Student: The target is a WbqC-like protein from Cytophagales: MAELIIEPHYLGSLEYFTQLINSERVFLEVHQHFSKQTFKNRCYLLSTRGAMPLTVPGKFTNRTPFKEVQIAHDQSWKRAHWGAFYSAYGKAPFFEFLADHFKDIWDRKHRFLLDLNFEMMTLCLKILQIDIPIEITESYQKKINTPLIDLREHIVPKKPFEERHLYIPSPYTQIFGSKFVPNLSIIDLLVSEGSNALEVLKKSSYPTGEQI

The starting binder is a nanobody: EVQLVESGGGLVQPGGSLRLSCAASGRTFSSLNMAWYRQAPGKGRELVAGIAITGRTVYADSVKGRFTISRDNAKNTLYLQMNSLRPEDTAVYYCAAGKFFRDPDDGFKEEDFDYWGQGTLVTVSS

This is the structural model for those sequences.
Amino acid sequence: MAELIIEPHYLGSLEYFTQLINSERVFLEVHQHFSKQTFKNRCYLLSTRGAMPLTVPGKFTNRTPFKEVQIAHDQSWKRAHWGAFYSAYGKAPFFEFLADHFKDIWDRKHRFLLDLNFEMMTLCLKILQIDIPIEITESYQKKINTPLIDLREHIVPKKPFEERHLYIPSPYTQIFGSKFVPNLSIIDLLVSEGSNALEVLKKSSYPTGEQI
Amino acid sequence: EVQLVESGGGLVQPGGSLRLSCAASGRTFSSLNMAWYRQAPGKGRELVAGIAITGRTVYADSVKGRFTISRDNAKNTLYLQMNSLRPEDTAVYYCAAGKFFRDPDDGFKEEDFDYWGQGTLVTVSS
Repeated sequence: MAELIIEPHYLGSLEYFTQLINSERVFLEVHQHFSKQTFKNRCYLLSTRGAMPLTVPGKFTNRTPFKEVQIAHDQSWKRAHWGAFYSAYGKAPFFEFLADHFKDIWDRKHRFLLDLNFEMMTLCLKILQIDIPIEITESYQKKINTPLIDLREHIVPKKPFEERHLYIPSPYTQIFGSKFVPNLSIIDLLVSEGSNALEVLKKSSYPTGEQI
Repeated sequence: EVQLVESGGGLVQPGGSLRLSCAASGRTFSSLNMAWYRQAPGKGRELVAGIAITGRTVYADSVKGRFTISRDNAKNTLYLQMNSLRPEDTAVYYCAAGKFFRDPDDGFKEEDFDYWGQGTLVTVSS
């Protein structure tokens, strides 16, 4: 029933995935101009001091459409991101079952940020056993009308997620720390909960009619 | 569920051309990765050409410059234009569709495709 338009995020947050799993179809907005320091090229992993950012370096100008953003020629970010993932989650309950799948994507040569983000998103949806149609936009449309839900540029790191009313934290046991760190990359949930991850994600969504 | 039906196969002389079509039904066509595979007698199935959800394409080295993959999302149809055909192009050609994105720059694998057609025979007589 609900169809969503949203930009592709890099290893998107739990909040991002709550919107994906509640959609009948997703249109990935690929024509908007890229801007740095968003979830388009940054995700957050669990850290001993809370959360740690991972950023994919891109090559672009102010007017580069997202579909045309190339990943920086230097390949060191791949090793850094894999190393951060391994360091944070190497002892997590489901790490050994999932790690090779993520490593395989990181080891590939990705020219475009879109392709990296889309492939990581696809892997995460497969692990969640979510089967929804995802396609790309044909052109940029400034105004989006109902019933299509427009979340483009809505889920951003600069603003607290609490203000968006999209995601309700449903704590789960994280690999370390005494206090639950909400709204990290979806991979925090996947390695922590495995086959139970989808149930946690559903509990983190606003239900129809406001109750859980 | 996706159903795929190929057509356009037949007998052609070397140097000739054929256009294969694959009609898709069921799932939203524009959300599928699509590919053509072929299998010659006594050989395994091999990728001929692929087109991702994003529109990016990949070709086997043996067909580059001669074959063109394309899709028409309005008609739910995948095409393979085959020019300058050679006897070694003789095979059964299969249409394939996958539900999840795969970056074509790293190549498609058979396991990336969830749905397969029954195939159409192309014979290039020498």

How does it sit on the target?

Tutor: Every structure and outcome here is a computed prediction, with no binding measurement behind it. Numbering runs sequentially along each chain, not by an antibody scheme.

The binder's CDR3 lies along a target helix, with Phe100 against the target's Thr122 and Lys126, and Phe101 against its Asp115, Phe118 and Glu119. An acidic stretch of CDR3 meets the target's basic loop, Arg108 to Arg111. CDR2 covers the target's Phe112, Leu114, Asp115 and Phe118, while CDR1 runs beside its Asp131 to Glu135.

Student: Is the first step, Arg102Asn in the binder, likely to hurt the interaction?

Tutor: Yes, it likely hurts a great deal. In CDR3, Arg102 forms a salt bridge with target Glu119, despite lying near the target's positive Arg108 and Lys126. With asparagine, the binder cannot be placed reliably. Lost reach or lost charge could be responsible.

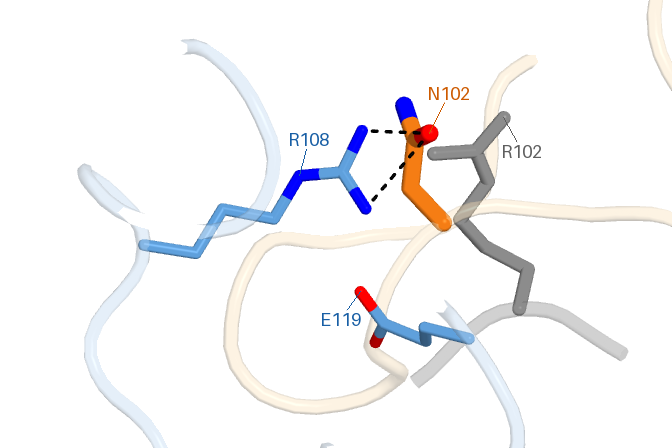
Arg102Asn beside target Arg108 and Glu119, with the old side chain gray, the new one orange and target residues blue. Dashes in these pictures mark polar contacts in a single prediction; some don't hold up in repeat predictions, and the text doesn't count them.

Student: Does Phe100Arg/Asp105Gln make this a better binder?

Tutor: No, a far worse one is predicted, with no dependable binding arrangement. These CDR3 replacements remove both the ring resting on target Thr122 and Lys126 and the charge paired with target Arg111. Either loss could matter, and this step cannot separate them.

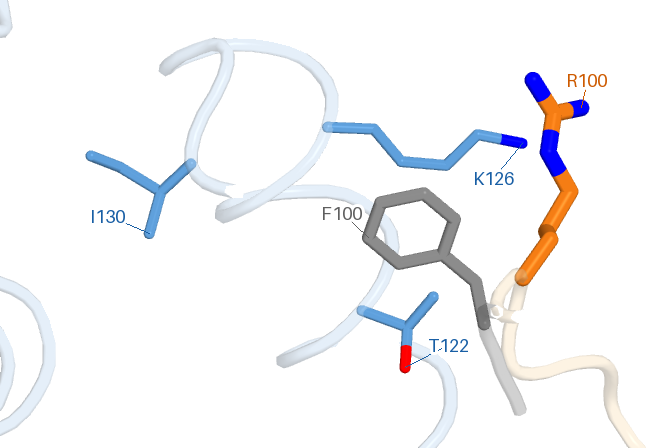
Phe100Arg overlaid on the earlier pose, with target Thr122, Lys126 and Ile130.

Student: Suppose Ser31Trp were present. Would the binder be poorer?

Tutor: Yes, much poorer in the prediction. The small Ser31 of CDR1 fits against target Pro133 and Ile134. The tryptophan variant has no convincing placement, perhaps because so large a ring lacks room there.

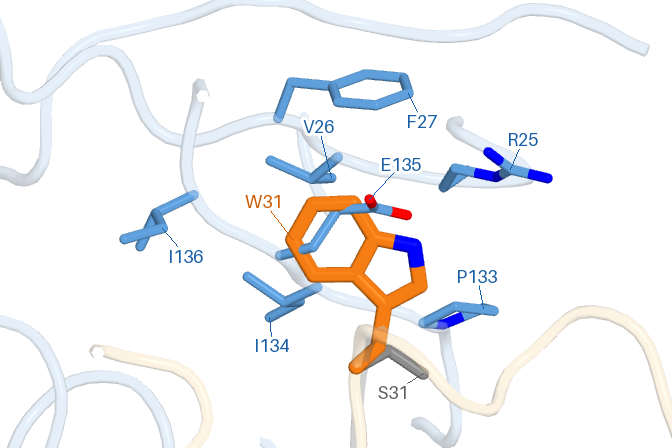
Ser31Trp overlaid on the earlier pose, with target residues including Arg25, Pro133 and Ile134.

Student: Does Arg56Asn strengthen binding?

Tutor: No, predicted binding gets much weaker. Arg56 in CDR2 leans on target Phe112 and forms a salt bridge with target Asp115. A short, neutral asparagine probably cannot do both jobs, and the binder's position becomes uncertain.

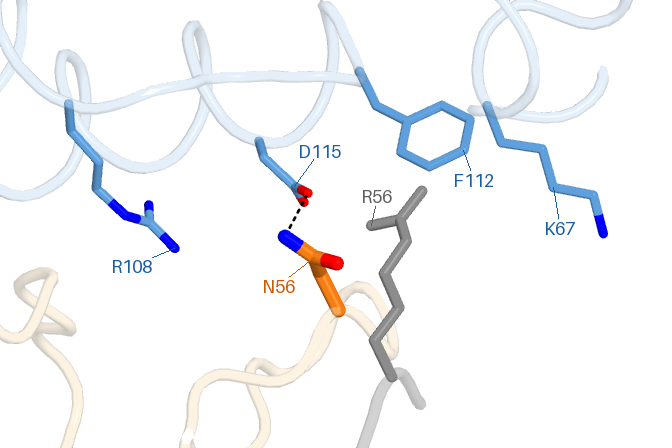
Arg56Asn with target Lys67, Arg108, Phe112 and Asp115.

Student: Tell me plainly whether Phe101Tyr helps or harms binding.

Tutor: It helps in the prediction, and this variant becomes the current lead. Tyrosine keeps the ring's contacts with target Asp115, Phe118 and Glu119, along with the backbone hydrogen bond to target Thr122. It also adds a hydrogen bond to that same Asp115, so the likely benefit is a hydroxyl finding a partner without disturbing the ring. Nearby, binder Thr54 trades target Phe118 for Ile136.

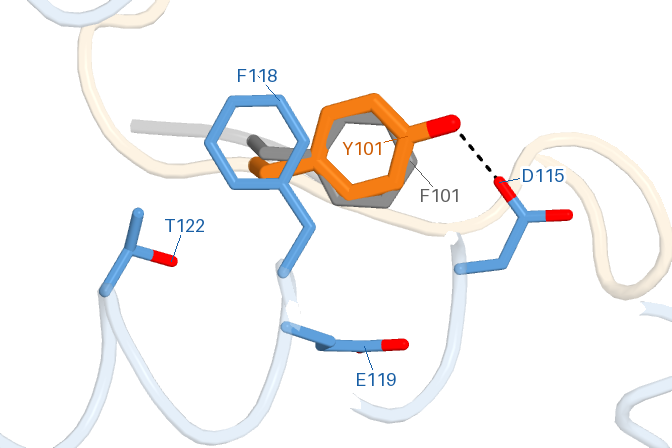
Phe101Tyr with target Asp115, Phe118, Glu119 and Thr122.

Student: Against that lead, is Arg102Gln better, worse or a tie?

Tutor: Worse, as modelled. In the current lead, binder Arg102 lies against target Arg108 despite their shared charge, and shows no salt bridge to target Glu119. Glutamine only grazes that glutamate. This suggests that arginine's long side chain offers something beyond a salt bridge.

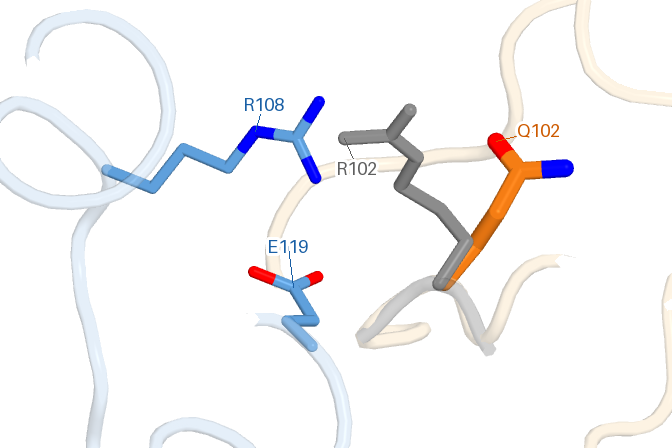
Arg102Gln with target Arg108 and Glu119.

Student: Is Asp103Arg likely to hurt the interaction?

Tutor: Yes, severe harm is predicted, and no trustworthy pose emerges. Asp103 in CDR3 hydrogen-bonds to target His110 and, through its backbone, to target Glu119. With the target's acidic Asp115 and Glu119 so close, a positive charge might look attractive, but arginine is probably too long for this snug polar site.

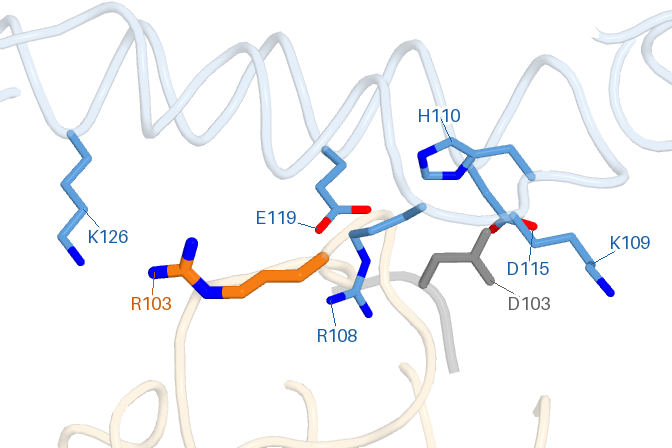
Asp103Arg overlaid on the earlier pose, with target residues including His110, Asp115 and Glu119.

Student: Does Ile53Tyr make a better binder?

Tutor: No, a worse one is expected. Ile53 in CDR2 touches target Phe118. Tyrosine also reaches the target's Leu114 and Ile136 and hydrogen-bonds to its Asp115, but the binder shifts. CDR1 gains some contacts, yet its Arg27 loses a salt bridge to target Asp131 and a hydrogen bond to the backbone of target Ile132. Those losses may outweigh the local gains.

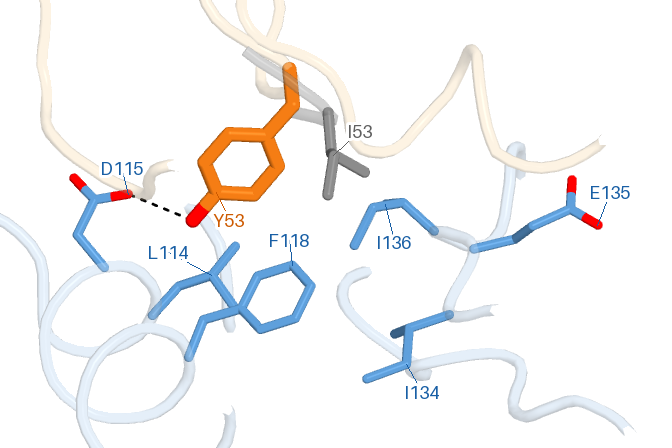
Ile53Tyr with target residues including Leu114, Asp115, Phe118 and Ile136.

Student: Suppose Thr57Ile/Phe100Trp were present. Would the binder be poorer?

Tutor: No, it is predicted to be better, and both replacements join Tyr101 in the current lead. Trp100 keeps the contacts with target Thr122 and Lys126 and extends to Leu125 on the same helix, while binder Thr54 regains target Phe118. Position 57 in CDR2 makes no consistent contact before or after. The broader ring covering more nonpolar surface is thus the likelier cause, though neither replacement is tested alone.

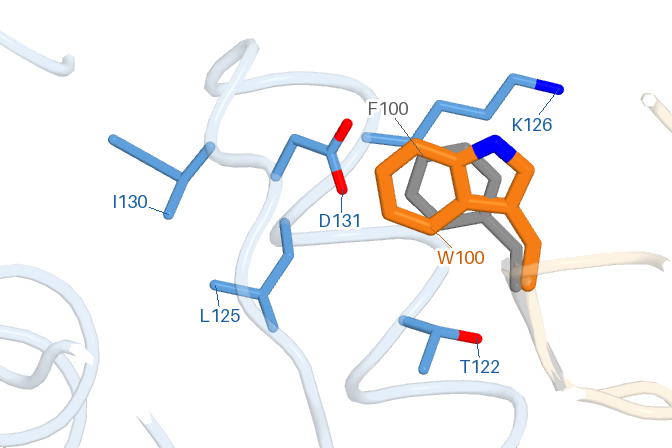
Phe100Trp with target Thr122, Leu125, Lys126, Ile130 and Asp131.

Student: Does Arg102Gly strengthen binding?

Tutor: No, computed binding gets far weaker. Where arginine rests on target Arg108, glycine hardly reaches it or target Glu119. The neighbouring binder residue, Tyr101, also loses its backbone hydrogen bond to target Thr122. With asparagine and glutamine faring poorly too, arginine may help hold CDR3 in position.

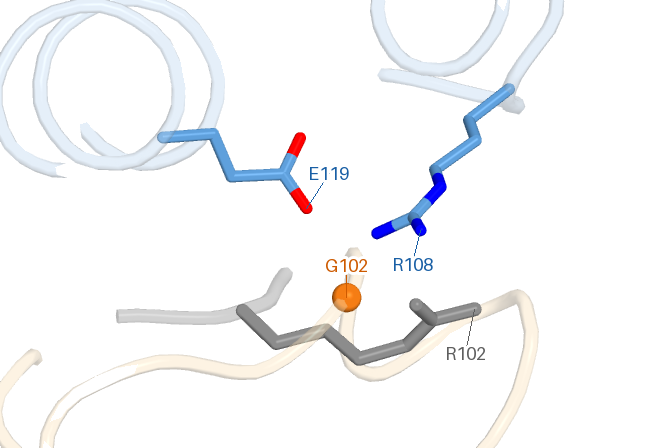
Arg102Gly with target Arg108 and Glu119.

Student: Does Arg56Tyr help or harm?

Tutor: It harms predicted binding greatly, leaving the binder without a reliable placement. A ring might cover target Phe112, but it cannot replace the salt bridge to target Asp115. Together with the asparagine result, this points to a need for a long, positive side chain.

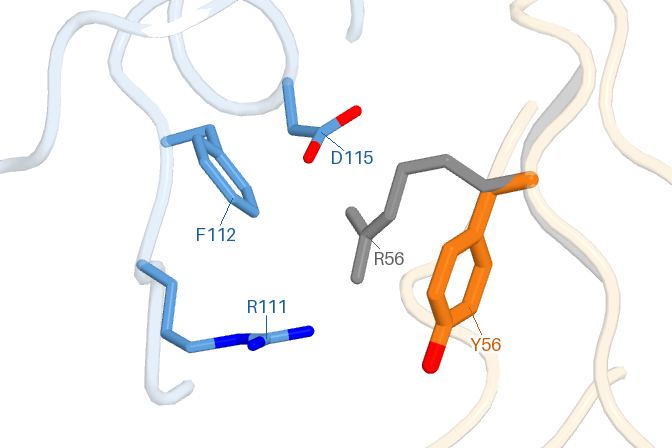
Arg56Tyr overlaid on the earlier pose, with target Arg111, Phe112 and Asp115.

Student: How would you tag Ser31Asp: better, worse or tie?

Tutor: Worse, by a wide predicted margin. Aspartate keeps serine's contacts with target Pro133 and Ile134 and adds a salt bridge to target Arg25. Binder Asp106 gains a hydrogen bond to the backbone of target Lys109, while binder Arg27 loses its bond to target Ile132. These contacts do not explain so large a drop, although the tryptophan result also suggests that this site favors something small and neutral.

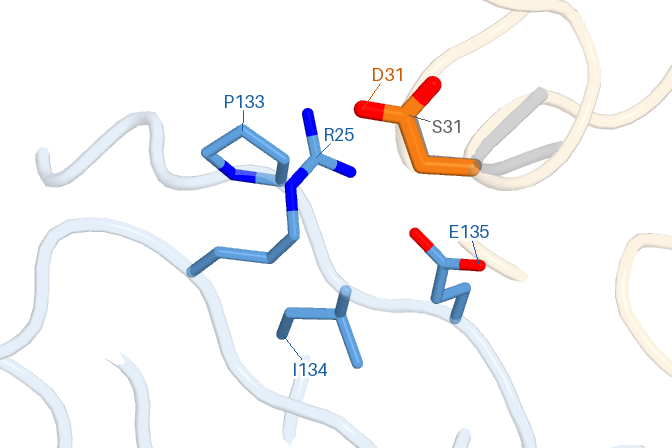
Ser31Asp with target Arg25, Pro133, Ile134 and Glu135.

Student: Is Thr28Ser likely to hurt the interaction?

Tutor: No, the predicted interaction stays about the same, so the current lead keeps threonine. Thr28 in CDR1 only brushes target Arg25, Pro133 and Glu135. Serine forms a hydrogen bond to that glutamate, but binder Ser30 loses its own, which looks like an even trade.

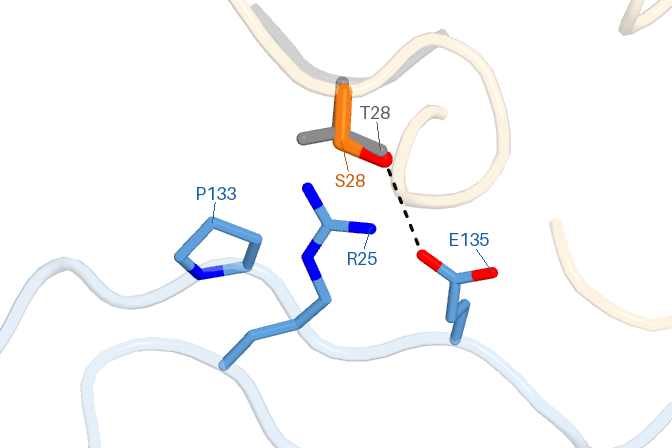
Thr28Ser with target Arg25, Pro133 and Glu135.

Student: Does Thr54Phe/Asp106Arg make a better binder?

Tutor: No, a much worse one, as modelled. In CDR2, Phe54 keeps threonine's contacts with target Leu114, Phe118 and Ile136 and adds Asp115. In CDR3, Arg106 gives up aspartate's salt bridge to target Arg108 and finds no lasting partner. CDR1 also loses hydrogen bonds to target Ile132 and Glu135. The added bulk, the reversed charge beside a basic loop, or both could be to blame.

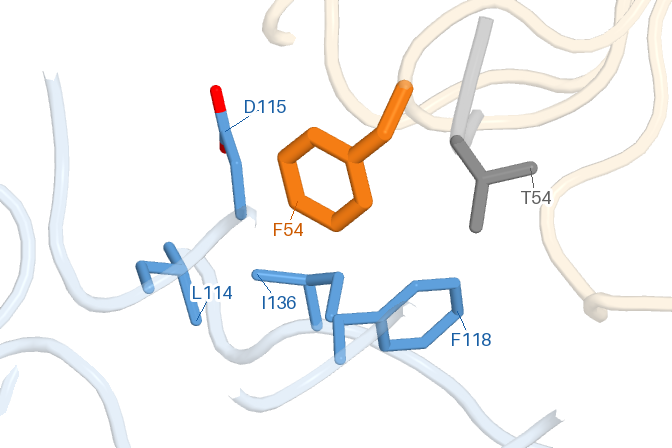
Thr54Phe with target Leu114, Asp115, Phe118 and Ile136, the old binder overlaid on the new pose.

Student: With Pro104His present, would the binder be poorer?

Tutor: Yes, it is expected to be far poorer. Pro104 in CDR3 scarcely meets target Asp115. Histidine settles against target Arg108, and new hydrogen bonds appear elsewhere, but binder Asp105 loses its salt bridge to target Arg111, and binder Asp106 no longer nestles against target Arg108. Proline's rigid backbone may be what aims those acidic neighbours at the target.

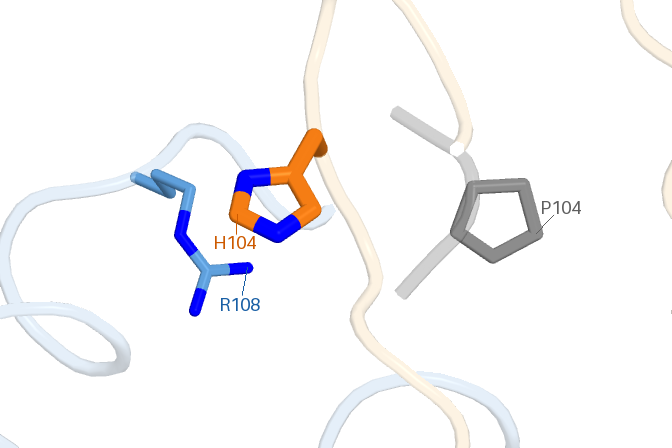
Pro104His with target Arg108, the old binder overlaid on the new pose.

Student: Does Asp105Glu strengthen binding?

Tutor: Yes, it strengthens predicted binding and is carried into the current lead. Glutamate preserves the salt bridge to target Arg111 and now lies along both that residue and target Lys109. Binder Asp106 moves its close contact from the target's Arg108 to its Lys109, hydrogen-bonding to the backbone there, and binder Trp100 reaches target Asp131. The extra methylene probably lets the same charge fit the basic loop more closely.

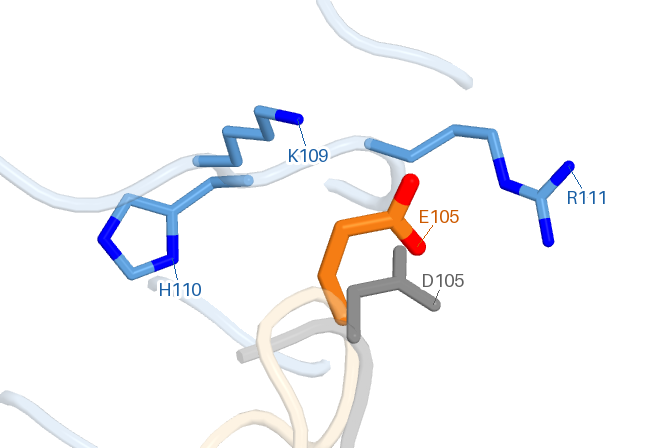
Asp105Glu with target Lys109, His110 and Arg111.

Student: Which design ranks highest overall?

Tutor: The one carrying Thr57Ile/Phe100Trp/Phe101Tyr/Asp105Glu. It is predicted to be far better than the start, and its interface is modelled with confidence. Its sequence is: EVQLVESGGGLVQPGGSLRLSCAASGRTFSSLNMAWYRQAPGKGRELVAGIAITGRIVYADSVKGRFTISRDNAKNTLYLQMNSLRPEDTAVYYCAAGKWYRDPEDGFKEEDFDYWGQGTLVTVSS

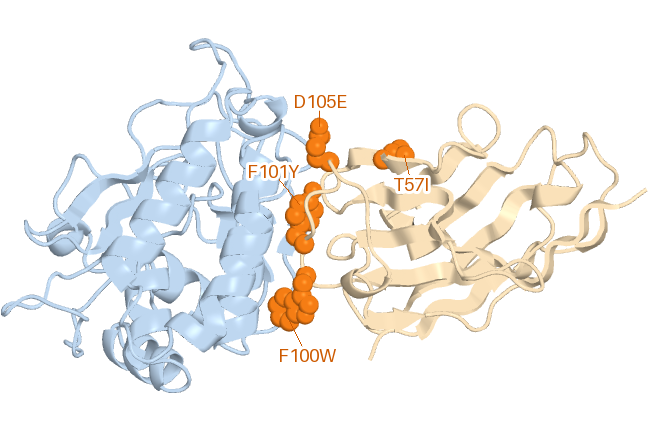
The whole final complex, with the target pale blue, the binder pale orange and side chains that differ from the start as orange spheres.

Student: What does this target want from a binder?

Tutor: The predictions favor aromatic CDR3 residues along the target helix: tyrosine at binder position 101, bonding to target Asp115, and probably tryptophan at 100, reaching target Leu125. Ile57 accompanies that tryptophan with no evident role. Facing the target's basic loop, they favor the binder's acidic Asp103, Glu105 and Asp106, with Pro104 apparently setting their shape.

They also favor arginine at binder positions 56 and 102, the first spanning target Phe112 and Asp115, the second lying against target Arg108. Compact side chains seem to suit binder positions 31, 53 and perhaps 54, leaving binder Arg27 free to hold target Asp131 and Ile132.

The predictions argue against replacing Arg56, Arg102 or Pro104, putting positive charge into the acidic stretch, or adding bulk or negative charge at position 31. A new contact seems to pay off mainly when the existing anchors survive it.